Target sequence, a sortase from Actinomycetota (possibly a single domain of it): MLPSYSANATSLIQAKTYKRVGTLSISKLKVTSPIYMGITDDVFNRGIGQWPGSAKPGTRGNLVLGGHRTSAQREFADIDRLRGGDIISISLGTKTHKYVVTGHMIVKPTSVWITDQTSSATLTLFSCHPKGKITSRYVVRAVLRT

Starting binder, an 84-residue minibinder: YTEEDRIVDAIAIIKSILGEPAQNPENNEGAEKVDMSIRDSKKLLRMIDNFIKQFKKNKDAQRILKLYKKFVKKILKRRKKEEQ

This is the structural model for those sequences.
């Protein structure tokens, strides 16, 4: 077995603990997926990843979640079909937080500003790839529905 | 969720932002290919500096993070020249 340096550089994290954040549901896209903390490839092979340090579901601040667009875990393949008013739900236990889509944008992979903190409770979804060479990212913005 | 998990996540954040040109941090020639604004480059440098402070007792993390700091500094220096 001759693994690539990028694929097997993660052998140091074989015992990594996966922190469950909740469950993402987008009924318009027929998506239901676990959310874990982190944005590593092994997280994205299991579900949706939360950008470390971003806000918790249901709280003030910018909750930032990533998902694969083209892999076997293509949870975010169709996020470009979301429109203003569409509902994104995040649940954990008995709590469900509903976010209302406000818009979308296409950004460069290097557009770190999408992770900037916000004063209100916002949600940012972005598509990602393990090793995109030339890839625009689809970004969806939403706000917590009170 | 351990300190080693946090280090791996920090490196994954940097690699996700910089993309394919940054998969080998010891080769910073790829910095010329990264399309990143001055604003985003400065934000990423601040994030890397925070990681360096956070993981100051881990020698491997220090080495890798400092290599990425040099990589991003090269991007920022190029962009500043292009803006002038």
């Amino acid at each position: 077995m001759l693994p690539s340096y990028s694929a097997n550089a993660t052998s140091l994290i074989q015992a990594k603990t996966y922190k469950r954040v909740g469950t993402l549901s987008i009924s318009k896209l027929k998506v239901t997926s676990p959310i874990y903390m982190g944005i590593t490839d092994d997280v994205f092979n299991r579900g949706i990843g939360q950008w470390p340090g971003s806000a918790k579901p249901g709280t003030r601040g910018n909750l930032v979640l990533g998902g694969h667009r083209t892999s076997a875990q293509r949870e975010f393949a169709d996020i470009d079909r979301l429109r203003g008013g569409d509902i994104i739900s995040i649940s954990l236990g008995t709590k469900t937080h509903k976010y209302v889509v406000t818009g979308h944008m296409i950004v460069k992979p290097t557009s770190v500003w999408i992770t900037d903190q916000t004063s209100s409770a916002t949600l940012t979804l972005f598509s990602c790839h393990p090793k995109g060479k030339i890839t625009s990212r689809y970004v969806v913005r939403a706000v917590l529905r009170t | 969720y351990t300190e080693e998990d946090r280090i791996v996540d920090a490196i994954a954040i940097i690699k996700s932002i910089l993309g394919e040109p940054a998969q080998n941090p010891e080769n910073n020639e790829g910095a010329e290919k990264v399309d990143m604004s001055i604003r985003d480059s400065k934000k990423l440098l601040r994030m890397i500096d925070n990681f360096i402070k956070q993981f100051k007792k881990n020698k491997d993390a220090q080495r890798i993070l400092k290599l990425y700091k040099k990589f991003v500094k090269k991007i920022l220096k190029r962009r500043k020249k292009e803006e002038q």

The site combined a largely nonpolar patch on the target (I39, W51, P52 and V112) with a neighboring stretch, from K108 to D116, that offered charges and backbone hydrogen-bonding groups. In the starting design, binder helix 1 lay across the patch, with D9, I13 and I17 against it and A12 beside target T40, while binder Y1 touched target M37. Binder D35 and M36, in a loop, and R39, D40 and K43, in helix 3, met the neighboring stretch.

All structures and binding outcomes here were computed, and experiments might show something different. Each trial was made on the best design so far, called the working design, and compared with it.

Trial 1 introduced K15→Y in binder helix 1, and predicted binding increased. Neither the lysine nor the tyrosine held a steady contact with the target. The binder settled into a different position, however, and its D5 gained a hydrogen bond to target T17. Replacing a flexible cation with an aromatic ring may therefore have acted indirectly, by changing how the helix was seated. The mutation was carried forward.

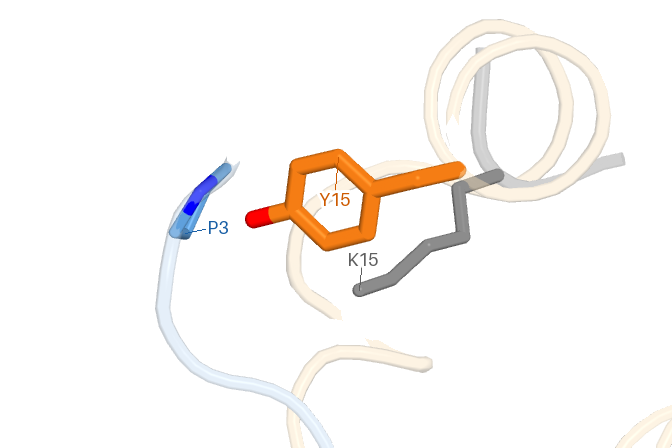
K15→Y near target P3, with the old side chain in gray, the new one in orange and target residues in blue. Here and below, any dashes link polar atoms that lie close in one sampled model; the text goes by what most predictions agree on, which may be fewer bonds.

In trial 2, I64→K in binder helix 4 produced modelled binding about equivalent to that of the working design. The isoleucine had rested against target N8, whereas the lysine found no lasting partner. That contact, between a nonpolar side chain and a polar residue outside the main patch, apparently contributed little. I64 was retained.

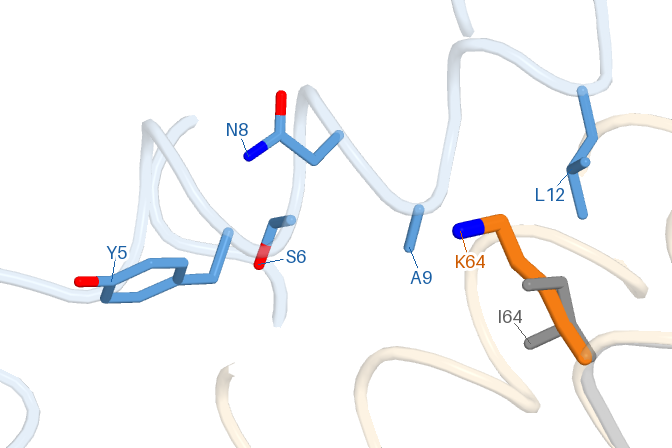
I64→K with target Y5, S6, N8, A9 and L12.

Trial 3 tested I13→A in binder helix 1, and predicted binding was essentially unchanged. The isoleucine had reached target I39, W51 and P52; the alanine still touched W51 and P52 but fell short of I39. Meanwhile, binder K43 came against target W113 and binder M47 against target W51, which may have offset the lost surface. A smaller nonpolar residue was thus tolerated here, but the working design kept I13.

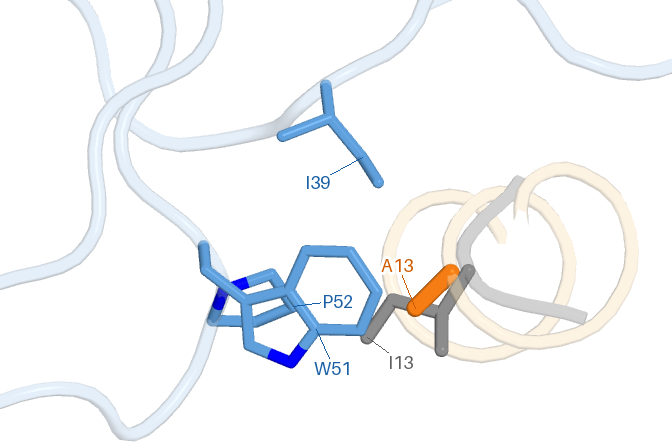
I13→A with target I39, W51 and P52.

Trial 4 made the mutation I64→L, which was predicted to enhance affinity. The leucine lay against target P3, where the isoleucine had met N8. In binder helix 1, E4 gained packing and a salt bridge with target K16, displacing binder D9 as its charged partner, and D5 gained a hydrogen bond to the K16 backbone.

A proline ring is a natural partner for an aliphatic side chain, and leucine generally suits a helix better than β-branched isoleucine. Since lysine had been neutral at this position, the gain probably came from the fit of leucine and the accompanying adjustments, more than from removing isoleucine. L64 joined Y15 in the working design.

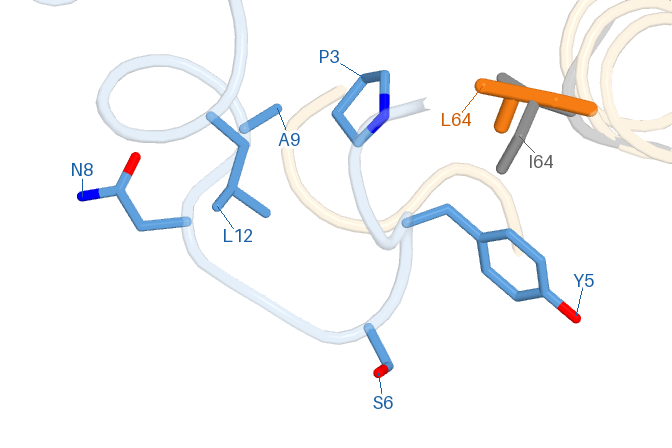
I64→L with target P3, Y5, S6, N8, A9 and L12.

Trial 5 combined D5→M, I13→E and D40→M, and predicted affinity fell sharply. The variant could not be placed reliably on the target, so only the former contacts could be interpreted. Binder D5 had hydrogen-bonded to target K16 and T17, and binder D40 had lain along target S111, V112 and W113, bonding to the W113 backbone. Methionine is a poor substitute for a carboxylate in such bonds. Glutamate at binder position 13 would also have brought a charge against nonpolar target I39, W51 and P52. Any of these could have contributed, and none was carried forward.

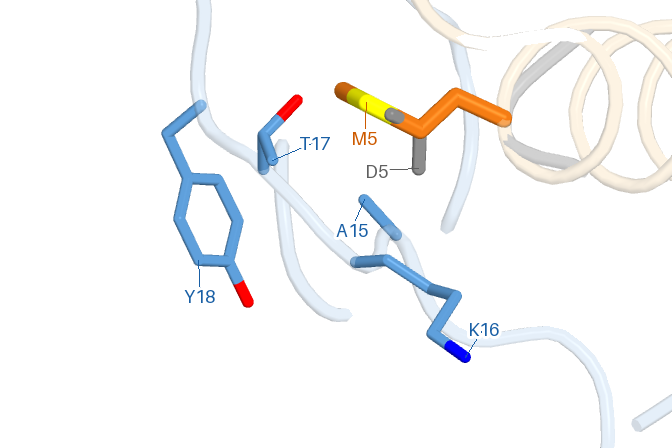
D5→M, with the variant laid onto the earlier design's pose, beside target A15, K16, T17 and Y18.

Trial 6 brought together Y15→M, D40→E and L67→P, and the working design remained the better predicted binder. In the working design, Y15 lay against target A9, T10 and I13; the methionine met target M1 instead. E40 left target S111, V112 and W113 for a salt bridge with K108 and contact with T110. P67 only grazed target Y5, against which the leucine had packed, and a proline would be expected to disturb helix 4.

The binder also moved, bringing its E4 and V8 against target L12 and its D5 against target T17, while E4 and D5 lost their bonds to target K16. The decline could not be assigned to one mutation, and the variant was dropped.

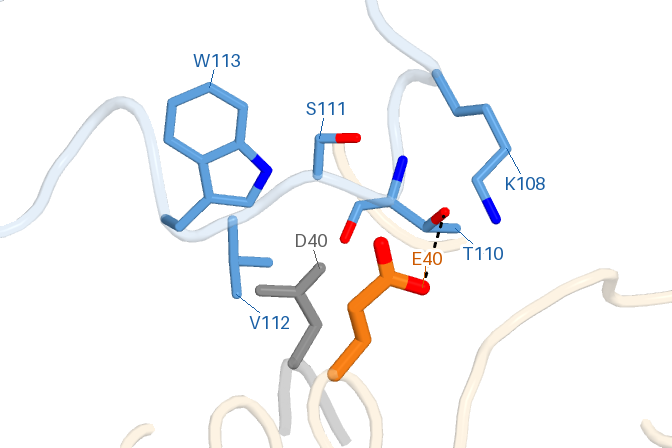
D40→E with target K108, T110, S111, V112 and W113.

In trial 7, I17→N in binder helix 1 caused a large decrease in predicted binding. The isoleucine had sat among target W51, T110 and V112, and with asparagine no dependable binding arrangement emerged. An amide is costly to remove from water unless it finds hydrogen-bond partners, and an indole face and a valine offer few. Because the mutation was made alone, it pointed to position 17 as a hydrophobic anchor. I17 was kept.

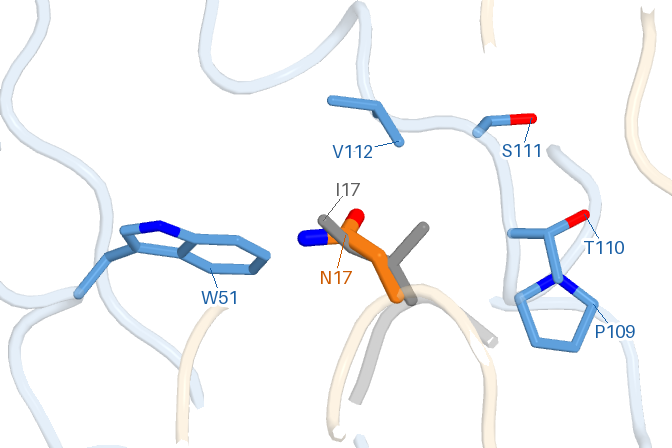
I17→N with target W51, P109, T110, S111 and V112.

Trial 8 reversed a charge in binder helix 1 with E4→K and gave about the same modelled binding. The glutamate had formed a salt bridge with target K16 and a hydrogen bond to the target M1 backbone; the lysine only brushed target S11 and L12. As the binder repositioned, its D9 resumed the salt bridge with K16, its I7 met target L12 and its L64 met target A9. Binder D5, I11 and Q23 lost contacts with target K16, I13 and N8, respectively. The exchanges appeared to balance, suggesting that either acidic residue could serve K16. The mutation was not adopted at this point.

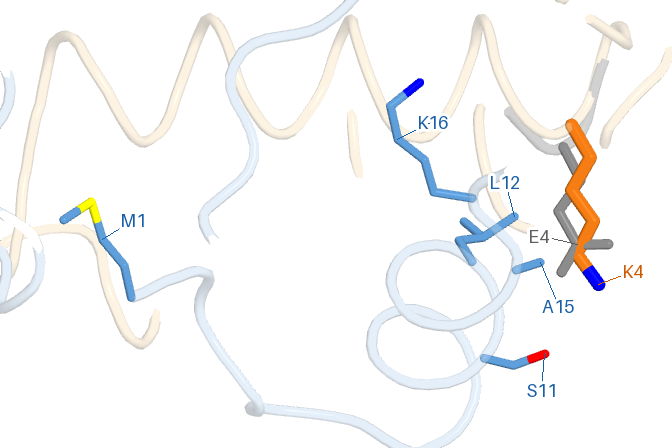
E4→K with target M1, S11, L12, A15 and K16.

Trial 9 placed Q23→E in a binder loop, and predicted binding was again little changed. The glutamine had touched and hydrogen-bonded to target N8, while the glutamate made no persistent contact. Target K16 once more traded binder E4 and D5 for D9. The bond to N8 was probably worth little, as is common for exposed hydrogen bonds that compete with water. Q23 stayed.

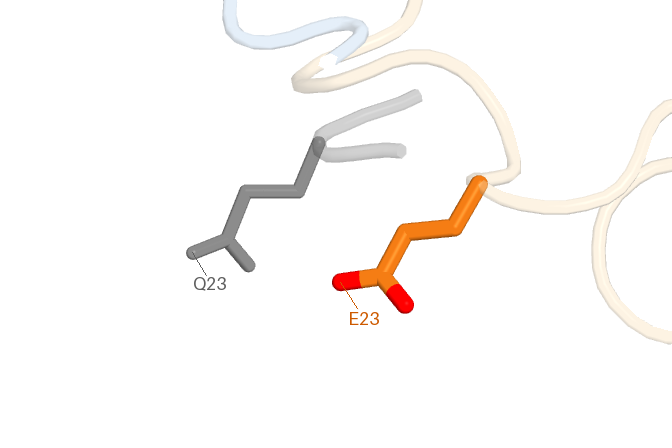
Q23→E, with the old binder laid onto the new pose and no target residue close enough to be drawn.

Trial 10 examined D60→E in binder helix 4, which was computed to be roughly neutral for affinity. The aspartate had touched target L2, and the longer glutamate had no stable partner. An acidic side chain has little to gain from a leucine, which may explain why losing the contact cost nothing evident. The working design was left as it was.

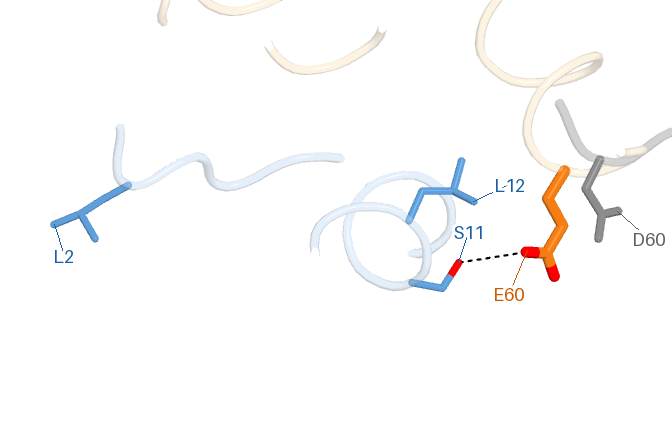
D60→E with target L2, S11 and L12.

Trial 11 combined S16→D, M36→S and R79→E, and predicted affinity dropped steeply, with no credible placement of the binder. The backbone of binder S16 had hydrogen-bonded to target R137, binder M36 had covered target T110, and binder R79 had lacked a steady contact. Although aspartate can pair with arginine, a charge may have been hard to accommodate so close to the nonpolar patch. Serine at position 36 would also have removed most of the packing surface there. These explanations could not be separated, and all three mutations were discarded.

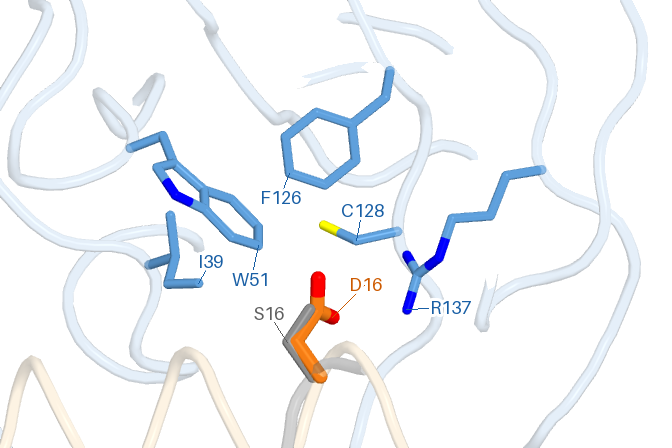
S16→D, with the variant laid onto the earlier design's pose, beside target I39, W51, F126, C128 and R137.

In trial 12, the R79→K variant about matched the working design as a predicted binder. Neither side chain at this helix 4 position engaged the target steadily, and the positive charge was conserved. Binder Q23 lost its packing against target N8 without evident penalty, consistent with trial 9. R79 was retained.

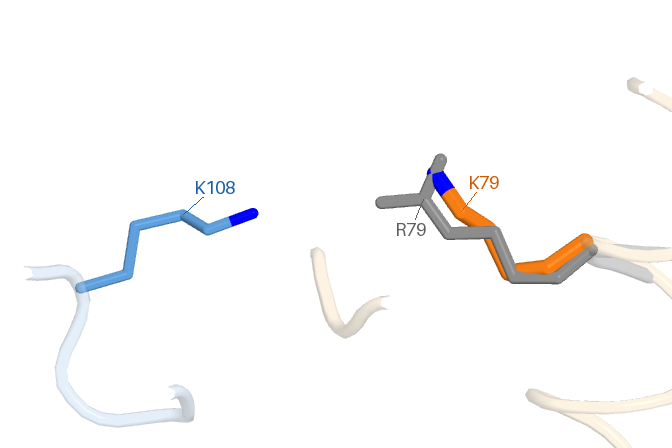
R79→K with target K108.

Trial 13 introduced Y15→Q, N24→L and R63→V, and the predicted change in binding was a large decrease. Glutamine did not maintain the tyrosine's contacts with target A9, T10 and I13. Binder N24 and R63 had only skimmed target Y5, and their replacements had no regular partners. Binder E4 and D5 also lost their bonds to target K16, although a similar loss had been tolerated in trial 9. Removing the aromatic ring was a plausible cause, given trial 1, but it was not isolated. The variant was set aside.

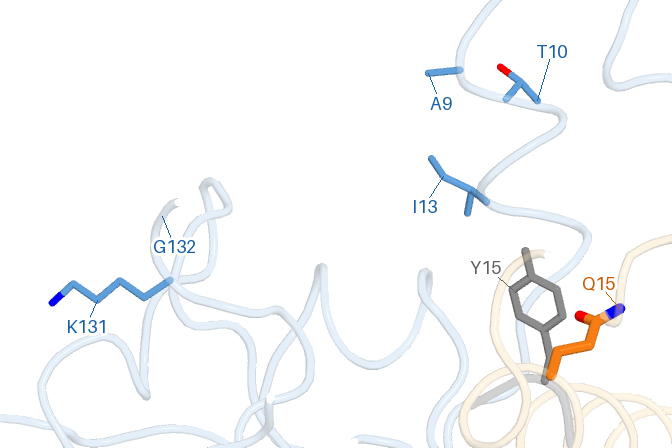
Y15→Q with target A9, T10, I13, K131 and G132.

In trial 14, V34→M in the binder loop before helix 3 produced looser modelled binding. Both side chains made only marginal contact with target T110, and binder E4 lost its packing against target K16. These small differences did not explain the result. The β-branched valine may have helped shape the loop that presented binder D35 and M36, and it was kept.

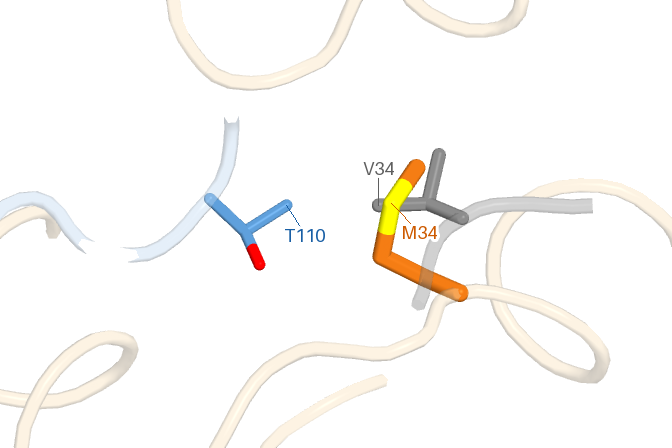
V34→M with target T110.

Trial 15 tested D40→E alone, and predicted binding was greatly weakened. As in trial 6, the glutamate abandoned target S111, V112 and W113, including the backbone hydrogen bond. It formed a salt bridge with target K108 and a hydrogen bond to T110 instead. Binder D35 lost its packing against K108, and binder R39 lost its salt bridge with target D116.

The charge was the same, so length was the likely problem: one extra methylene apparently carried the carboxylate away from the backbone that aspartate fitted. The new salt bridge did not compensate. This mutation may also have contributed to the milder decline in trial 6. D40 remained.

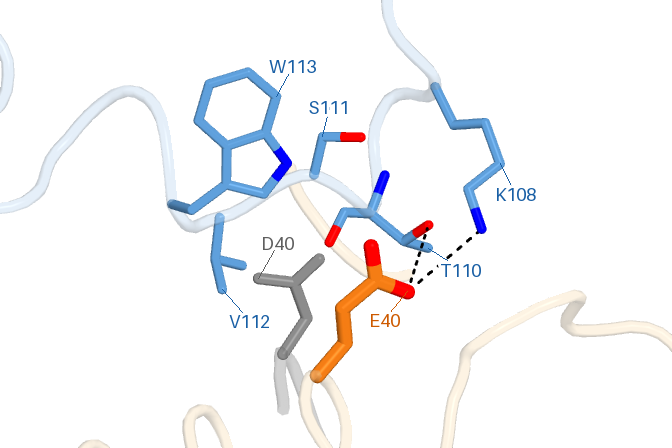
D40→E with target K108, T110, S111, V112 and W113.

Trial 16 combined E4→K, N28→L and D60→E, and the set was predicted to enhance affinity. None of the new side chains contacted the target steadily. Binder position 4 gave up target M1 and K16, position 60 gave up target L2, and position 28, in helix 2, had no steady partner to begin with. The binder adopted a new position in which its D9 paired with target K16 and its M47 reached target V112. Binder D5 lost its bond to the K16 backbone, and binder Q23 left target N8.

E4→K and D60→E had each been neutral alone, but N28→L was never tested separately. The gain could therefore have come from the leucine or from the combination, probably through the overall seating of the binder. All three mutations entered the working design.

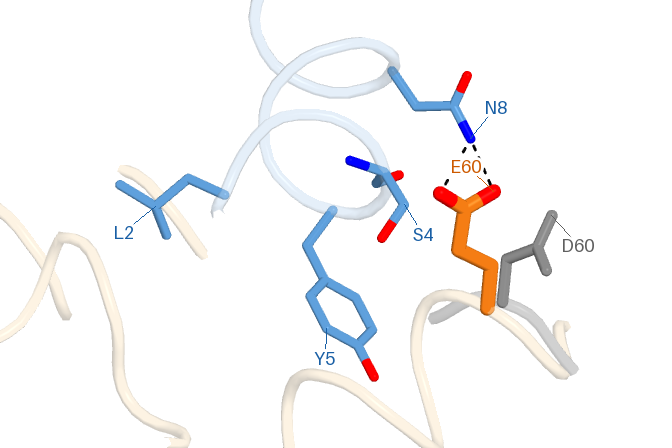
D60→E with target L2, S4, Y5 and N8.

Trial 17 made V8→L, P25→L and M36→K, and predicted affinity went down markedly, leaving no trustworthy model of the complex. Binder V8 had lightly touched target L12, I13 and T40, where a larger leucine might have crowded the interface. Binder P25 had no steady contact but could have constrained its loop. Lysine at position 36 would have replaced the methionine against target T110 with a positive charge near target K108. M36 had also been replaced in trial 11, though never alone, so its importance remained an inference. The mutations were not kept.

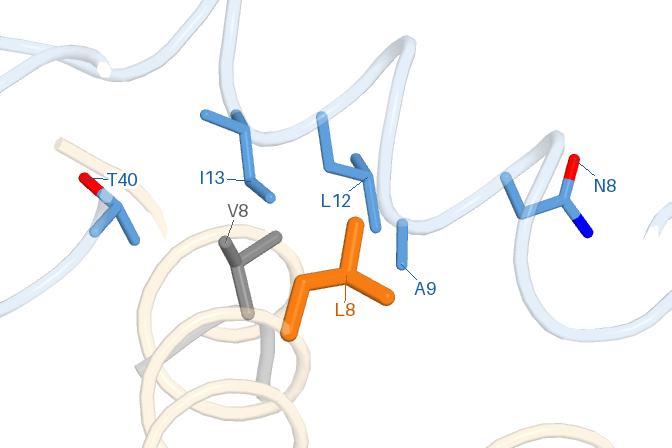
V8→L, with the variant laid onto the earlier design's pose, beside target N8, A9, L12, I13 and T40.

The best design overall came from trial 16 and carried E4→K, K15→Y, N28→L, D60→E and I64→L. It was predicted to bind far better than the starting design, and its interface was modelled with confidence.

Final binder: YTEKDRIVDAIAIIYSILGEPAQNPENLEGAEKVDMSIRDSKKLLRMIDNFIKQFKKNKEAQRLLKLYKKFVKKILKRRKKEEQ

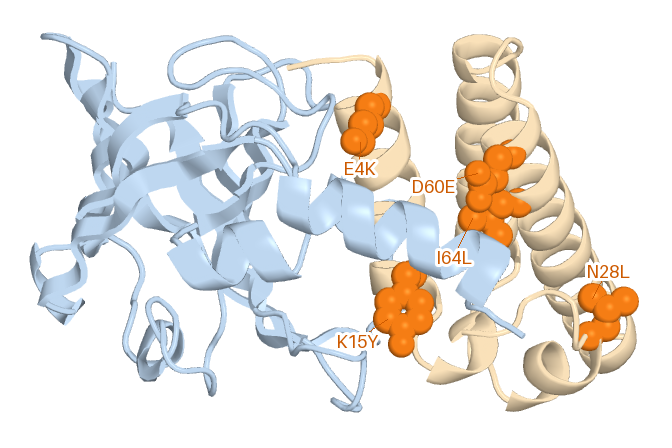
The whole final complex, with the target in pale blue, the binder in pale orange and side chains that differ from the start as orange spheres.

Against this target, the predictions favored two anchors above all: a hydrophobic residue at binder position 17, set among target W51, T110 and V112, and a short aspartate at position 40, hydrogen-bonded to the backbone of target V112 and W113. Binder A12, I13, M36 and M47 supplied the surrounding nonpolar contact, with alanine also tolerated at 13. Polar contacts framed this core, with binder D5 bonded to target T17 and binder S16 to target R137. Binder D9 and D35 paired with target K16 and K108, and binder R39 and K43 with target D116. Most of these supporting residues were not tested individually.

The predictions also favored tyrosine at binder position 15, which finally rested against target K131, and leucine at 64, both of which may have acted by adjusting the binder's seating. Positions 4, 23, 60 and 79 tolerated the single mutations tried. The predictions argued against a polar residue such as asparagine at 17, a longer acid at 40 and methionine at 34. Less certainly, since the evidence came from combined mutations, they discouraged charges at 13 and 16, a polar or charged residue at 36, and loss of the aromatic ring at 15.